# Reading a minibinder's interface with a bacterial cupin

The target is a bacterial mannose-6-phosphate isomerase-like protein of the cupin superfamily. Its binding site combines strands with loops rich in charged side chains.

Target sequence: MKITSFICCIIISTGLWAQTKSAILDFEPDQNYDNILVKKVYTDAHTSTFMIWIKKNVKPHKHIKHTEQVLVLEGKASVQLNDKEIIVQKGDWVTIPEQTIHAVKVLSKIPLKVISVQTPEFKGEDRVFVE

Starting minibinder, 66 residues: QFITYSQEQYELLMRFTTALYKADKSILDRTSRPVMDEFNAMVRAGATDEELEAFLQAELEKALAQ

A model of the two together, with the target as the first chain:
Amino acid sequence: MKITSFICCIIISTGLWAQTKSAILDFEPDQNYDNILVKKVYTDAHTSTFMIWIKKNVKPHKHIKHTEQVLVLEGKASVQLNDKEIIVQKGDWVTIPEQTIHAVKVLSKIPLKVISVQTPEFKGEDRVFVE
Amino acid sequence: QFITYSQEQYELLMRFTTALYKADKSILDRTSRPVMDEFNAMVRAGATDEELEAFLQAELEKALAQ
């Protein structure tokens, strides 16, 4: 933001300036990975936000005490949600409540890239396999 | 920070959390958070699959003995 040198009777704020924002949509992998790469964007006791890249799949599992919300940024996948299967692509939003069995099969040549928000704080501690 | 697992590392971790859950849901809640932090640090430090497995096995036995 530019500040003109002109003095005005109404001043919004001269201390609020170019705030370098974190452009999470521009995040890219910084290492090679076989299937799943996770970047922690933010976490505290109430919430965790991740960027996740998936090349292949995620096996059926559930989160015992977390609701996960997912925004698809790139790619296309088949997602299992309990006994249902849906197709997701760029722009789709998926809510996965606690105890919901979910799995992912990537259908696109490019990785599935998503923002994942989990509540409360998530460190992977309650993710369990489901046969 | 970026985190990735090989397929074997992921399977080791998921077997650990699954075993805790099957034994007692309350054990999972209070046990796995510090274990996850150490596991991820070991992966970043280049620990072998054998070292990771031994660590998770020891933590599992410790948690189940409580």
């Amino acid at each position: 933001m530019k500040i003109t040198s002109f003095i005005c009777c109404i001043i919004i704020s001269t201390g609020l300036w170019a705030q370098t924002k974190s452009a999470i949509l521009d995040f890219e992998p910084d290492q090679n990975y076989d299937n799943i790469l996770v970047k922690k964007v933010y976490t505290d006791a109430h919430t965790s936000t991740f960027m996740i890249w998936i090349k292949k799949n995620v096996k059926p599992h559930k989160h015992i005490k977390h609701t996960e919300q997912v925004l698809v940024l790139e790619g296309k996948a088949s997602v299992q949600l309990n006994d249902k299967e849906i197709i997701v692509q760029k722009g789709d939003w998926v809510t996965i409540p606690e105890q919901t069995i979910h799995a992912v099969k990537v259908l696109s040549k490019i990785p599935l890239k998503v923002i994942s928000v989990q509540t409360p704080e998530f460190k992977g501690e309650d993710r369990v396999f489901v046969e | 920070q970026f985190i990735t697992y090989s397929q074997e590392q992921y399977e080791l971790l998921m077997r650990f959390t699954t075993a805790l859950y099957k034994a007692d849901k309350s054990i999972l809640d209070r046990t796995s958070r510090p274990v996850m932090d150490e596991f991820n640090a070991m992966v970043r430090a280049g620990a072998t699959d054998e070292e990771l497995e031994a660590f998770l096995q020891a933590e599992l036995e410790k948690a189940l003995a409580q």

The structures and binding effects here are a prediction model's presumably sensible guesses, not measurements. Each mutant is built from and compared with the best design so far, called the reference. All edits are in the binder.

## 1. L13Q

L13, in helix 1, has no steady target contact. Glutamine here is predicted to be strongly advantageous, and this mutant becomes the reference. Q13 hydrogen-bonds to target R127, plausibly putting an idle position to work. The binder's N-terminal backbone pairing also shifts.

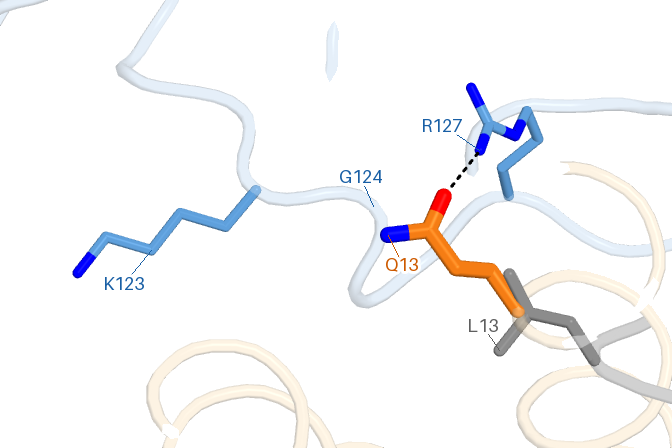
L13Q beside target K123, G124 and R127, with the old side chain gray, the new orange and target residues blue. Here and below, any dashes link polar atoms that lie close in one sampled model; some don't hold up in repeat predictions, and the text doesn't count them.

## 2. T17M and K25E

Binder T17 rests against target E125 and hydrogen-bonds to the R127 backbone, while binder K25 sits near the like-charged target K65. The pair is predicted to be severely damaging and is dropped. M17 still meets target E125, but E25 forms no salt bridge. Losing threonine's hydrogen bond may contribute.

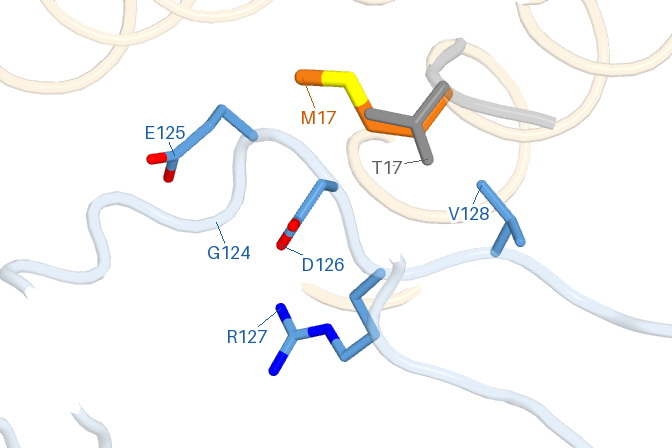
T17M beside target residues G124 through V128.

## 3. T17F and K25W

Aromatics replace the same hydrogen-bonding threonine and the lysine near target K65. The prediction is heavily damaging, so the reference stays. Neither new residue can be placed confidently, leaving no contacts to interpret.

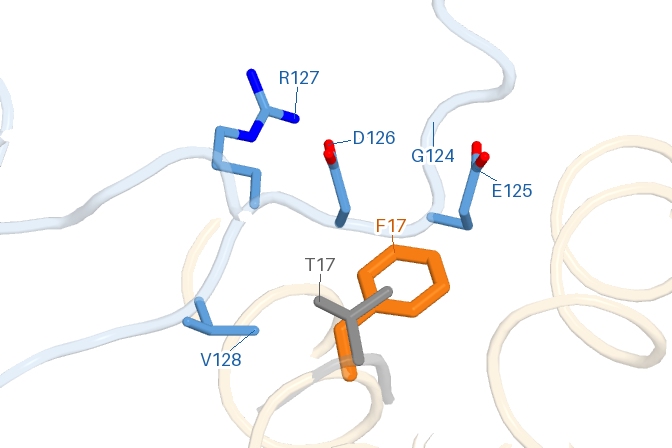
T17F with target G124 through V128.

## 4. F2E and M14G

Binder F2 leans on target K39, and binder M14 lies against target H61, R127, V128 and F129. Together the edits are predicted to be advantageous, and both carry forward. E2 forms a salt bridge with target K39, while G14 only grazes the surface. Binder Y10 now reaches target F129, so either charge pairing or repacking could be responsible.

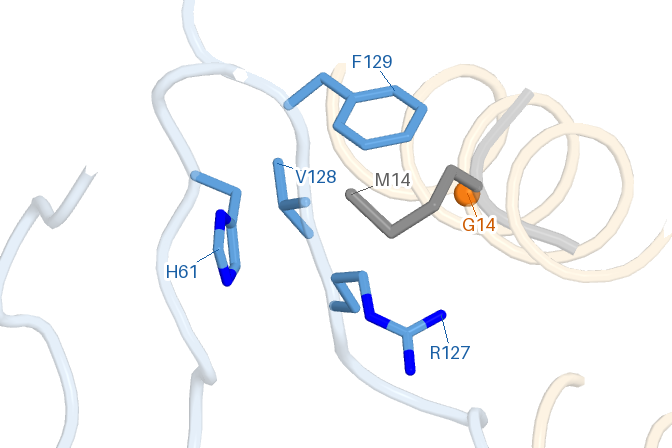
M14G facing target H61, R127, V128 and F129.

## 5. Q7E and D37S

Binder Q7 touches target N35 and hydrogen-bonds to the I36 backbone; binder D37 forms a salt bridge with target K123. This mutant is predicted to be advantageous and takes over as the reference. E7 hydrogen-bonds to target N35 and keeps the main-chain pairing with I36, while S37 hydrogen-bonds to target K123. These polar exchanges do not clearly explain the gain.

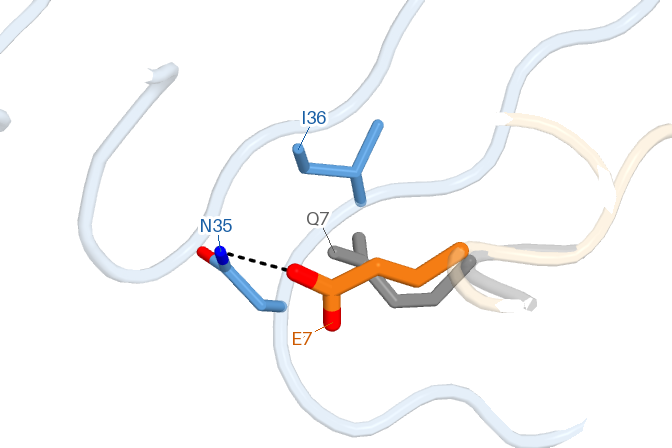
Q7E next to target N35 and I36.

## 6. R15E and N40R

Binder R15 just brushes target F129, and binder N40 hydrogen-bonds to the target K123 backbone. Predicted to be severely damaging, the edits are discarded. E15 remains peripheral, but R40 loses the hydrogen bond and approaches target K40, suggesting charge repulsion. Some N-terminal backbone pairing disappears too.

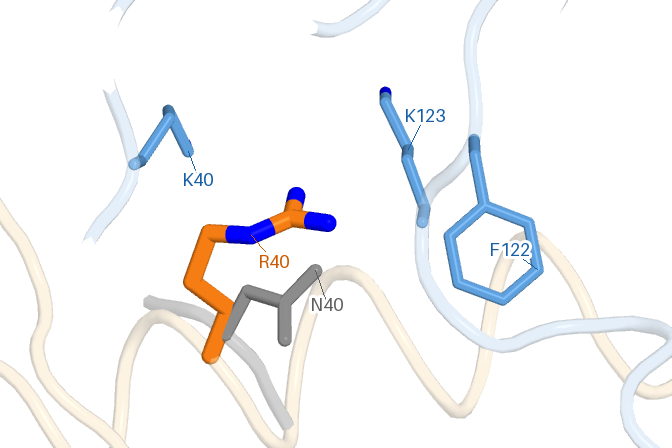
N40R with target K40, F122 and K123.

## 7. T17Y

Binder T17, which contacts target E125 and the R127 backbone, changes alone here. Tyrosine is predicted to be damaging and is not kept. It spreads over target E125 through V128 and hydrogen-bonds to D126, but threonine's bond is gone, and binder Y21 loses hold of target K62. Extra bulk apparently costs more than it adds.

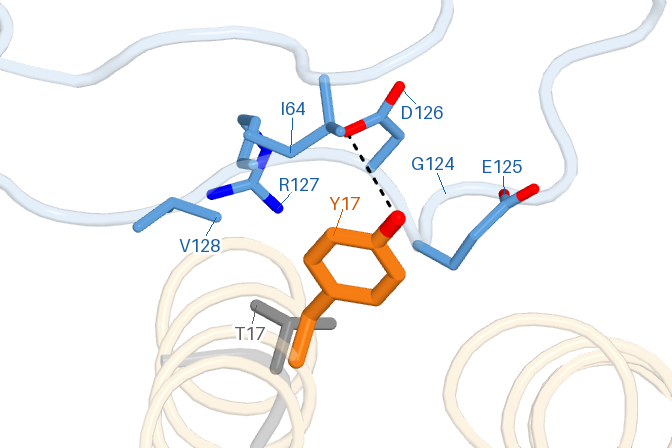
T17Y among target I64 and G124 through V128.

## 8. I3E

Binder I3 pairs its backbone with that of target K40. Glutamate is predicted to be tolerated, with essentially no change, and the reference stands. E3 keeps the pairing and adds a salt bridge to that lysine, a gain perhaps offset by the cost of shedding water.

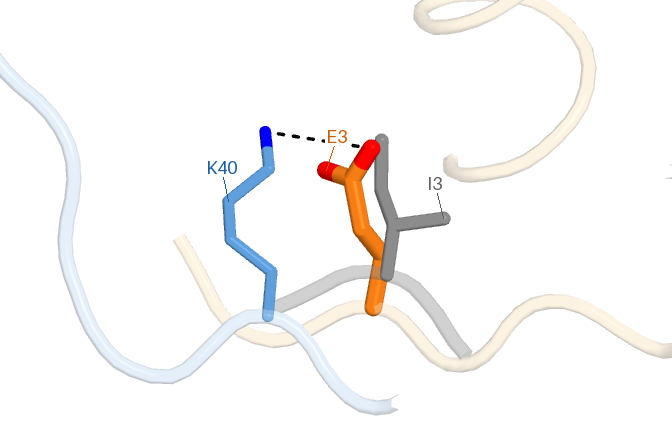
I3E alongside target K40.

## 9. E7L and Q13S

Binder E7 hydrogen-bonds with target N35 and I36, while binder Q13 only skims target K123, G124 and R127 in this reference. The combination is predicted to be very damaging and is set aside. S13 hydrogen-bonds to target R127, but L7 loses both of glutamate's hydrogen bonds, possibly loosening the start of helix 1.

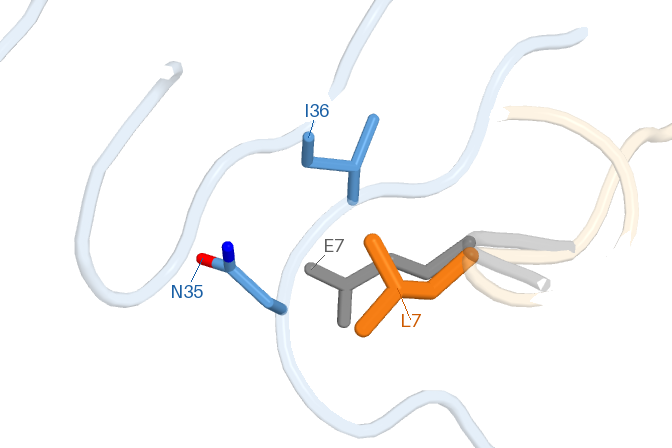
E7L beside target N35 and I36.

## 10. G14S and M36F

Binder G14 hardly meets target R127 and F129, whereas binder M36 covers target K123 through E125. Enlarging both is predicted to be strongly damaging, so neither edit survives. S14 hydrogen-bonds to target R127 and F36 keeps methionine's partners, yet binder Y10 and Y21 lose hydrogen bonds. The added volume may shift the helices.

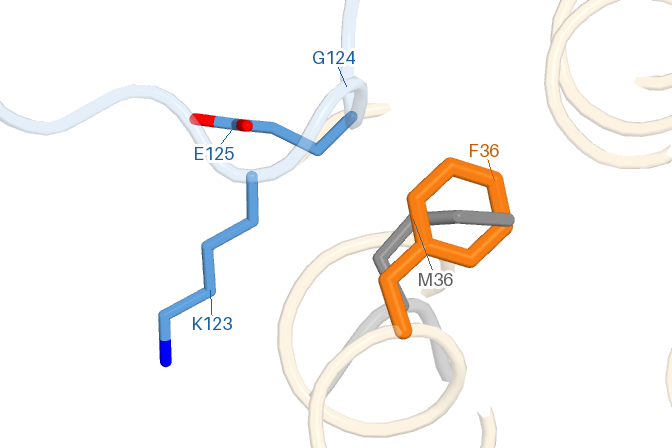
M36F against target K123, G124 and E125.

## 11. E2F, I3E and E7Q

Binder E2 has a salt bridge to target K39, I3 pairs with the target K40 backbone, and E7 engages target N35 and I36. The trio is predicted to be advantageous and enters the reference. F2 now lies along target K40 through T43, E3 adds its salt bridge to target K40, and Q7 gains a hydrogen bond to the target I36 backbone. Since I3E alone was neutral and the other edits restore starting residues, the benefit may depend on the combination.

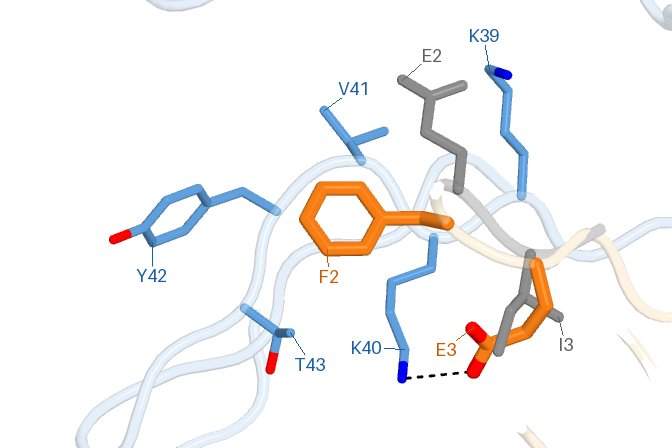
E2F and I3E along target K39 through T43.

## 12. T17W and R33H

Binder T17 holds the target R127 backbone, and binder R33 forms salt bridges with target E121 and E125. This mutant is predicted to be severely damaging and goes no further. W17 touches only target E125, and H33 has no steady partner. As with T17Y, binder Y21 loses target K62, which suggests crowding.

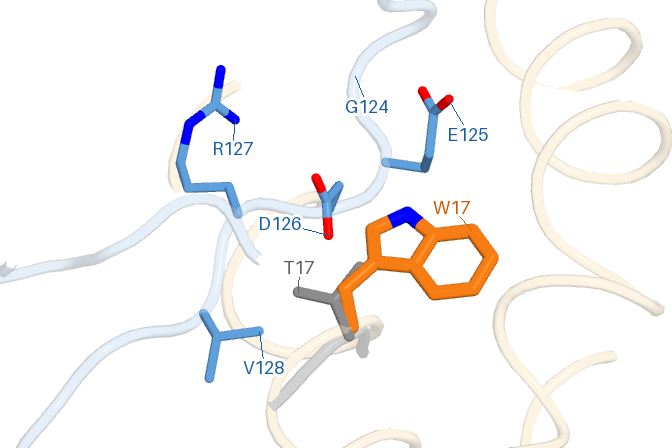
T17W near target G124 through V128.

## 13. Q13F and N40R

Binder Q13 hydrogen-bonds to target R127, and binder N40 to the target K123 backbone. Replacing both is predicted to be highly damaging, leaving the reference unchanged. F13 trades its hydrogen bond for contact with target G124. R40 keeps the backbone bond but again nears target K40. Lost polarity, repulsion or both could matter.

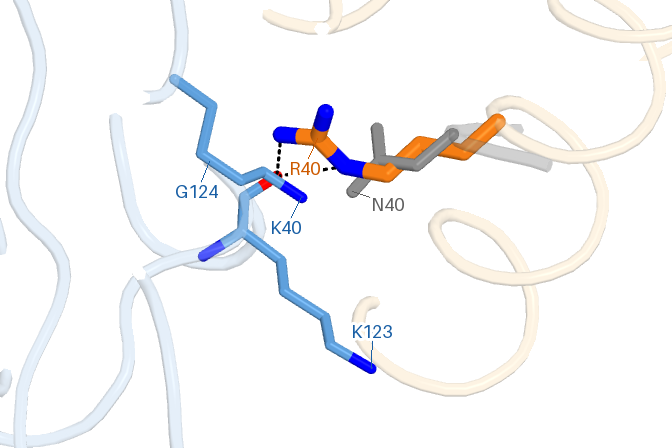
N40R beside target K40, K123 and G124.

## 14. T17W and S37E

Binder T17 and S37 hydrogen-bond to the target's R127 backbone and K123, respectively. The edits are predicted to be strongly damaging and are dropped. E37 gains a salt bridge with target K123, but W17 lacks threonine's bond, and binder Y21 and S32 lose hydrogen bonds too. Bulk at position 17 is again a plausible cause.

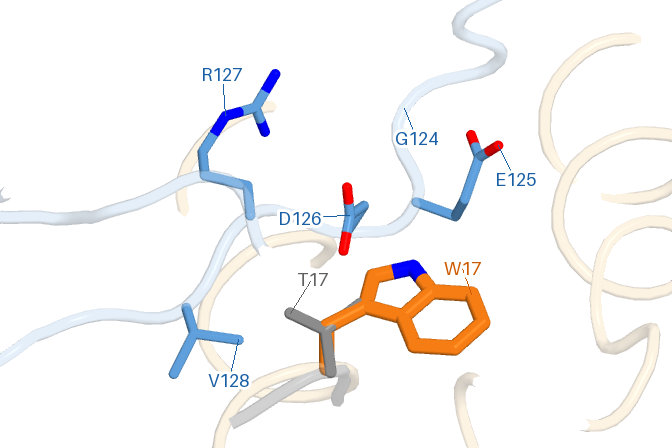
T17W facing target G124 through V128.

## 15. R33G

Binder R33 bridges target E121 and E125 while lying near the positive K123. Removing its side chain is predicted to be tolerated, about level with the reference, which is retained. G33 makes only glancing contact. Perhaps the salt bridges do little more than offset repulsion and desolvation.

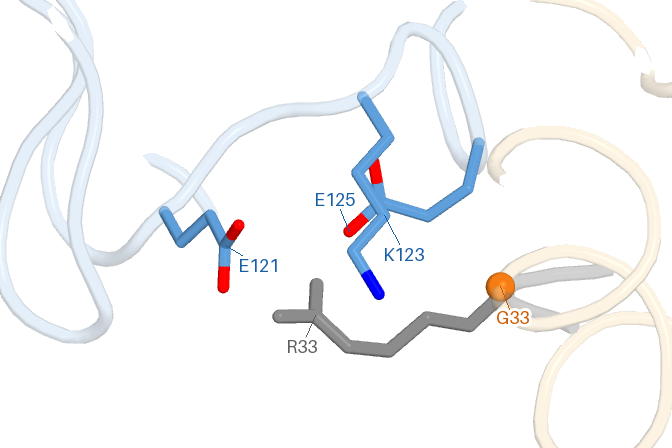
R33G with target E121, K123 and E125.

## 16. Y10R

Binder Y10 nestles against target I36, R127 and F129. Arginine is predicted to be damaging, so tyrosine stays. R10 preserves the backbone hydrogen bond to target R127 but brings a like charge beside it and loses both hydrophobic partners, which likely explains the decline.

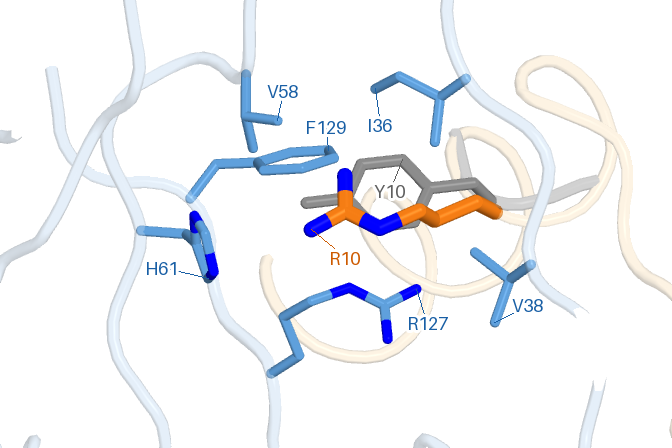
Y10R among target I36, V38, V58, H61, R127 and F129.

## 17. T4Y, E11D and N40G

Binder T4 touches target L37 and K39, E11 engages target K59 and F129, and N40 bonds to the target K123 backbone. The set is predicted to be severely damaging and is not adopted. Y4 reaches target D30 and Q31, while binder F2 leaves target V41 through T43. D11 keeps only the salt bridge to target K59, and G40 loses steady contact. Any of these losses could contribute.

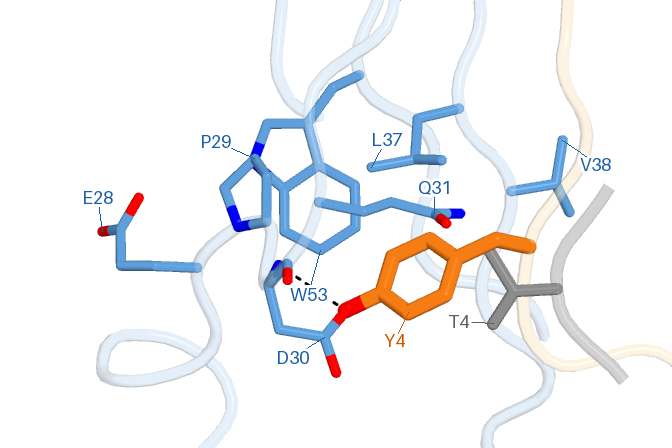
T4Y near target E28 through Q31, L37, V38 and W53.

## What the target wants

The best design is mutant 11, which carries I3E, L13Q, M14G and D37S and is predicted to be far better than the start.

Final sequence: QFETYSQEQYELQGRFTTALYKADKSILDRTSRPVMSEFNAMVRAGATDEELEAFLQAELEKALAQ

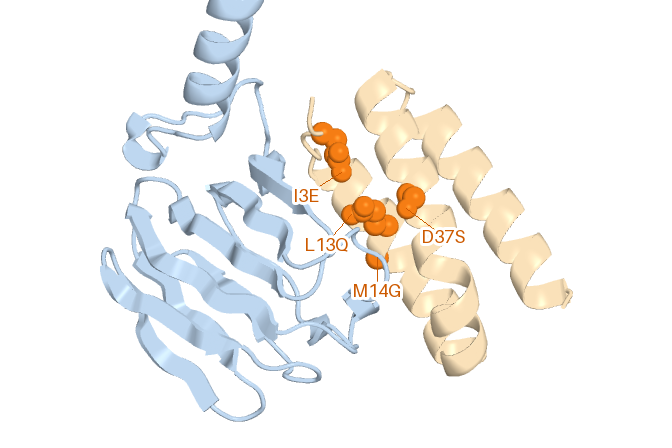
The final complex, with the target pale blue, the binder pale orange and side chains differing from the start as orange spheres.

The predictions favor an N-terminal segment whose backbone pairs with target I36, V38 and K40, with binder F2, E3 and a polar Q7 alongside. In helix 1, single edits support aromatic Y10, polar Q13 and small, hydrogen-bonding T17, all near target R127. Binder E11, T18 and Y21 extend that face to target K59, F129 and K62.

Combined edits give less certain support to glycine at binder position 14 and to M36, S37 and N40 around target K123. Binder R33 looks dispensable despite its salt bridges.

The predictions disfavor bulky residues at binder position 17, arginine at 10, and probably arginine at 40. Overall, they favor preserving backbone hydrogen bonds and a close fit over adding larger side chains.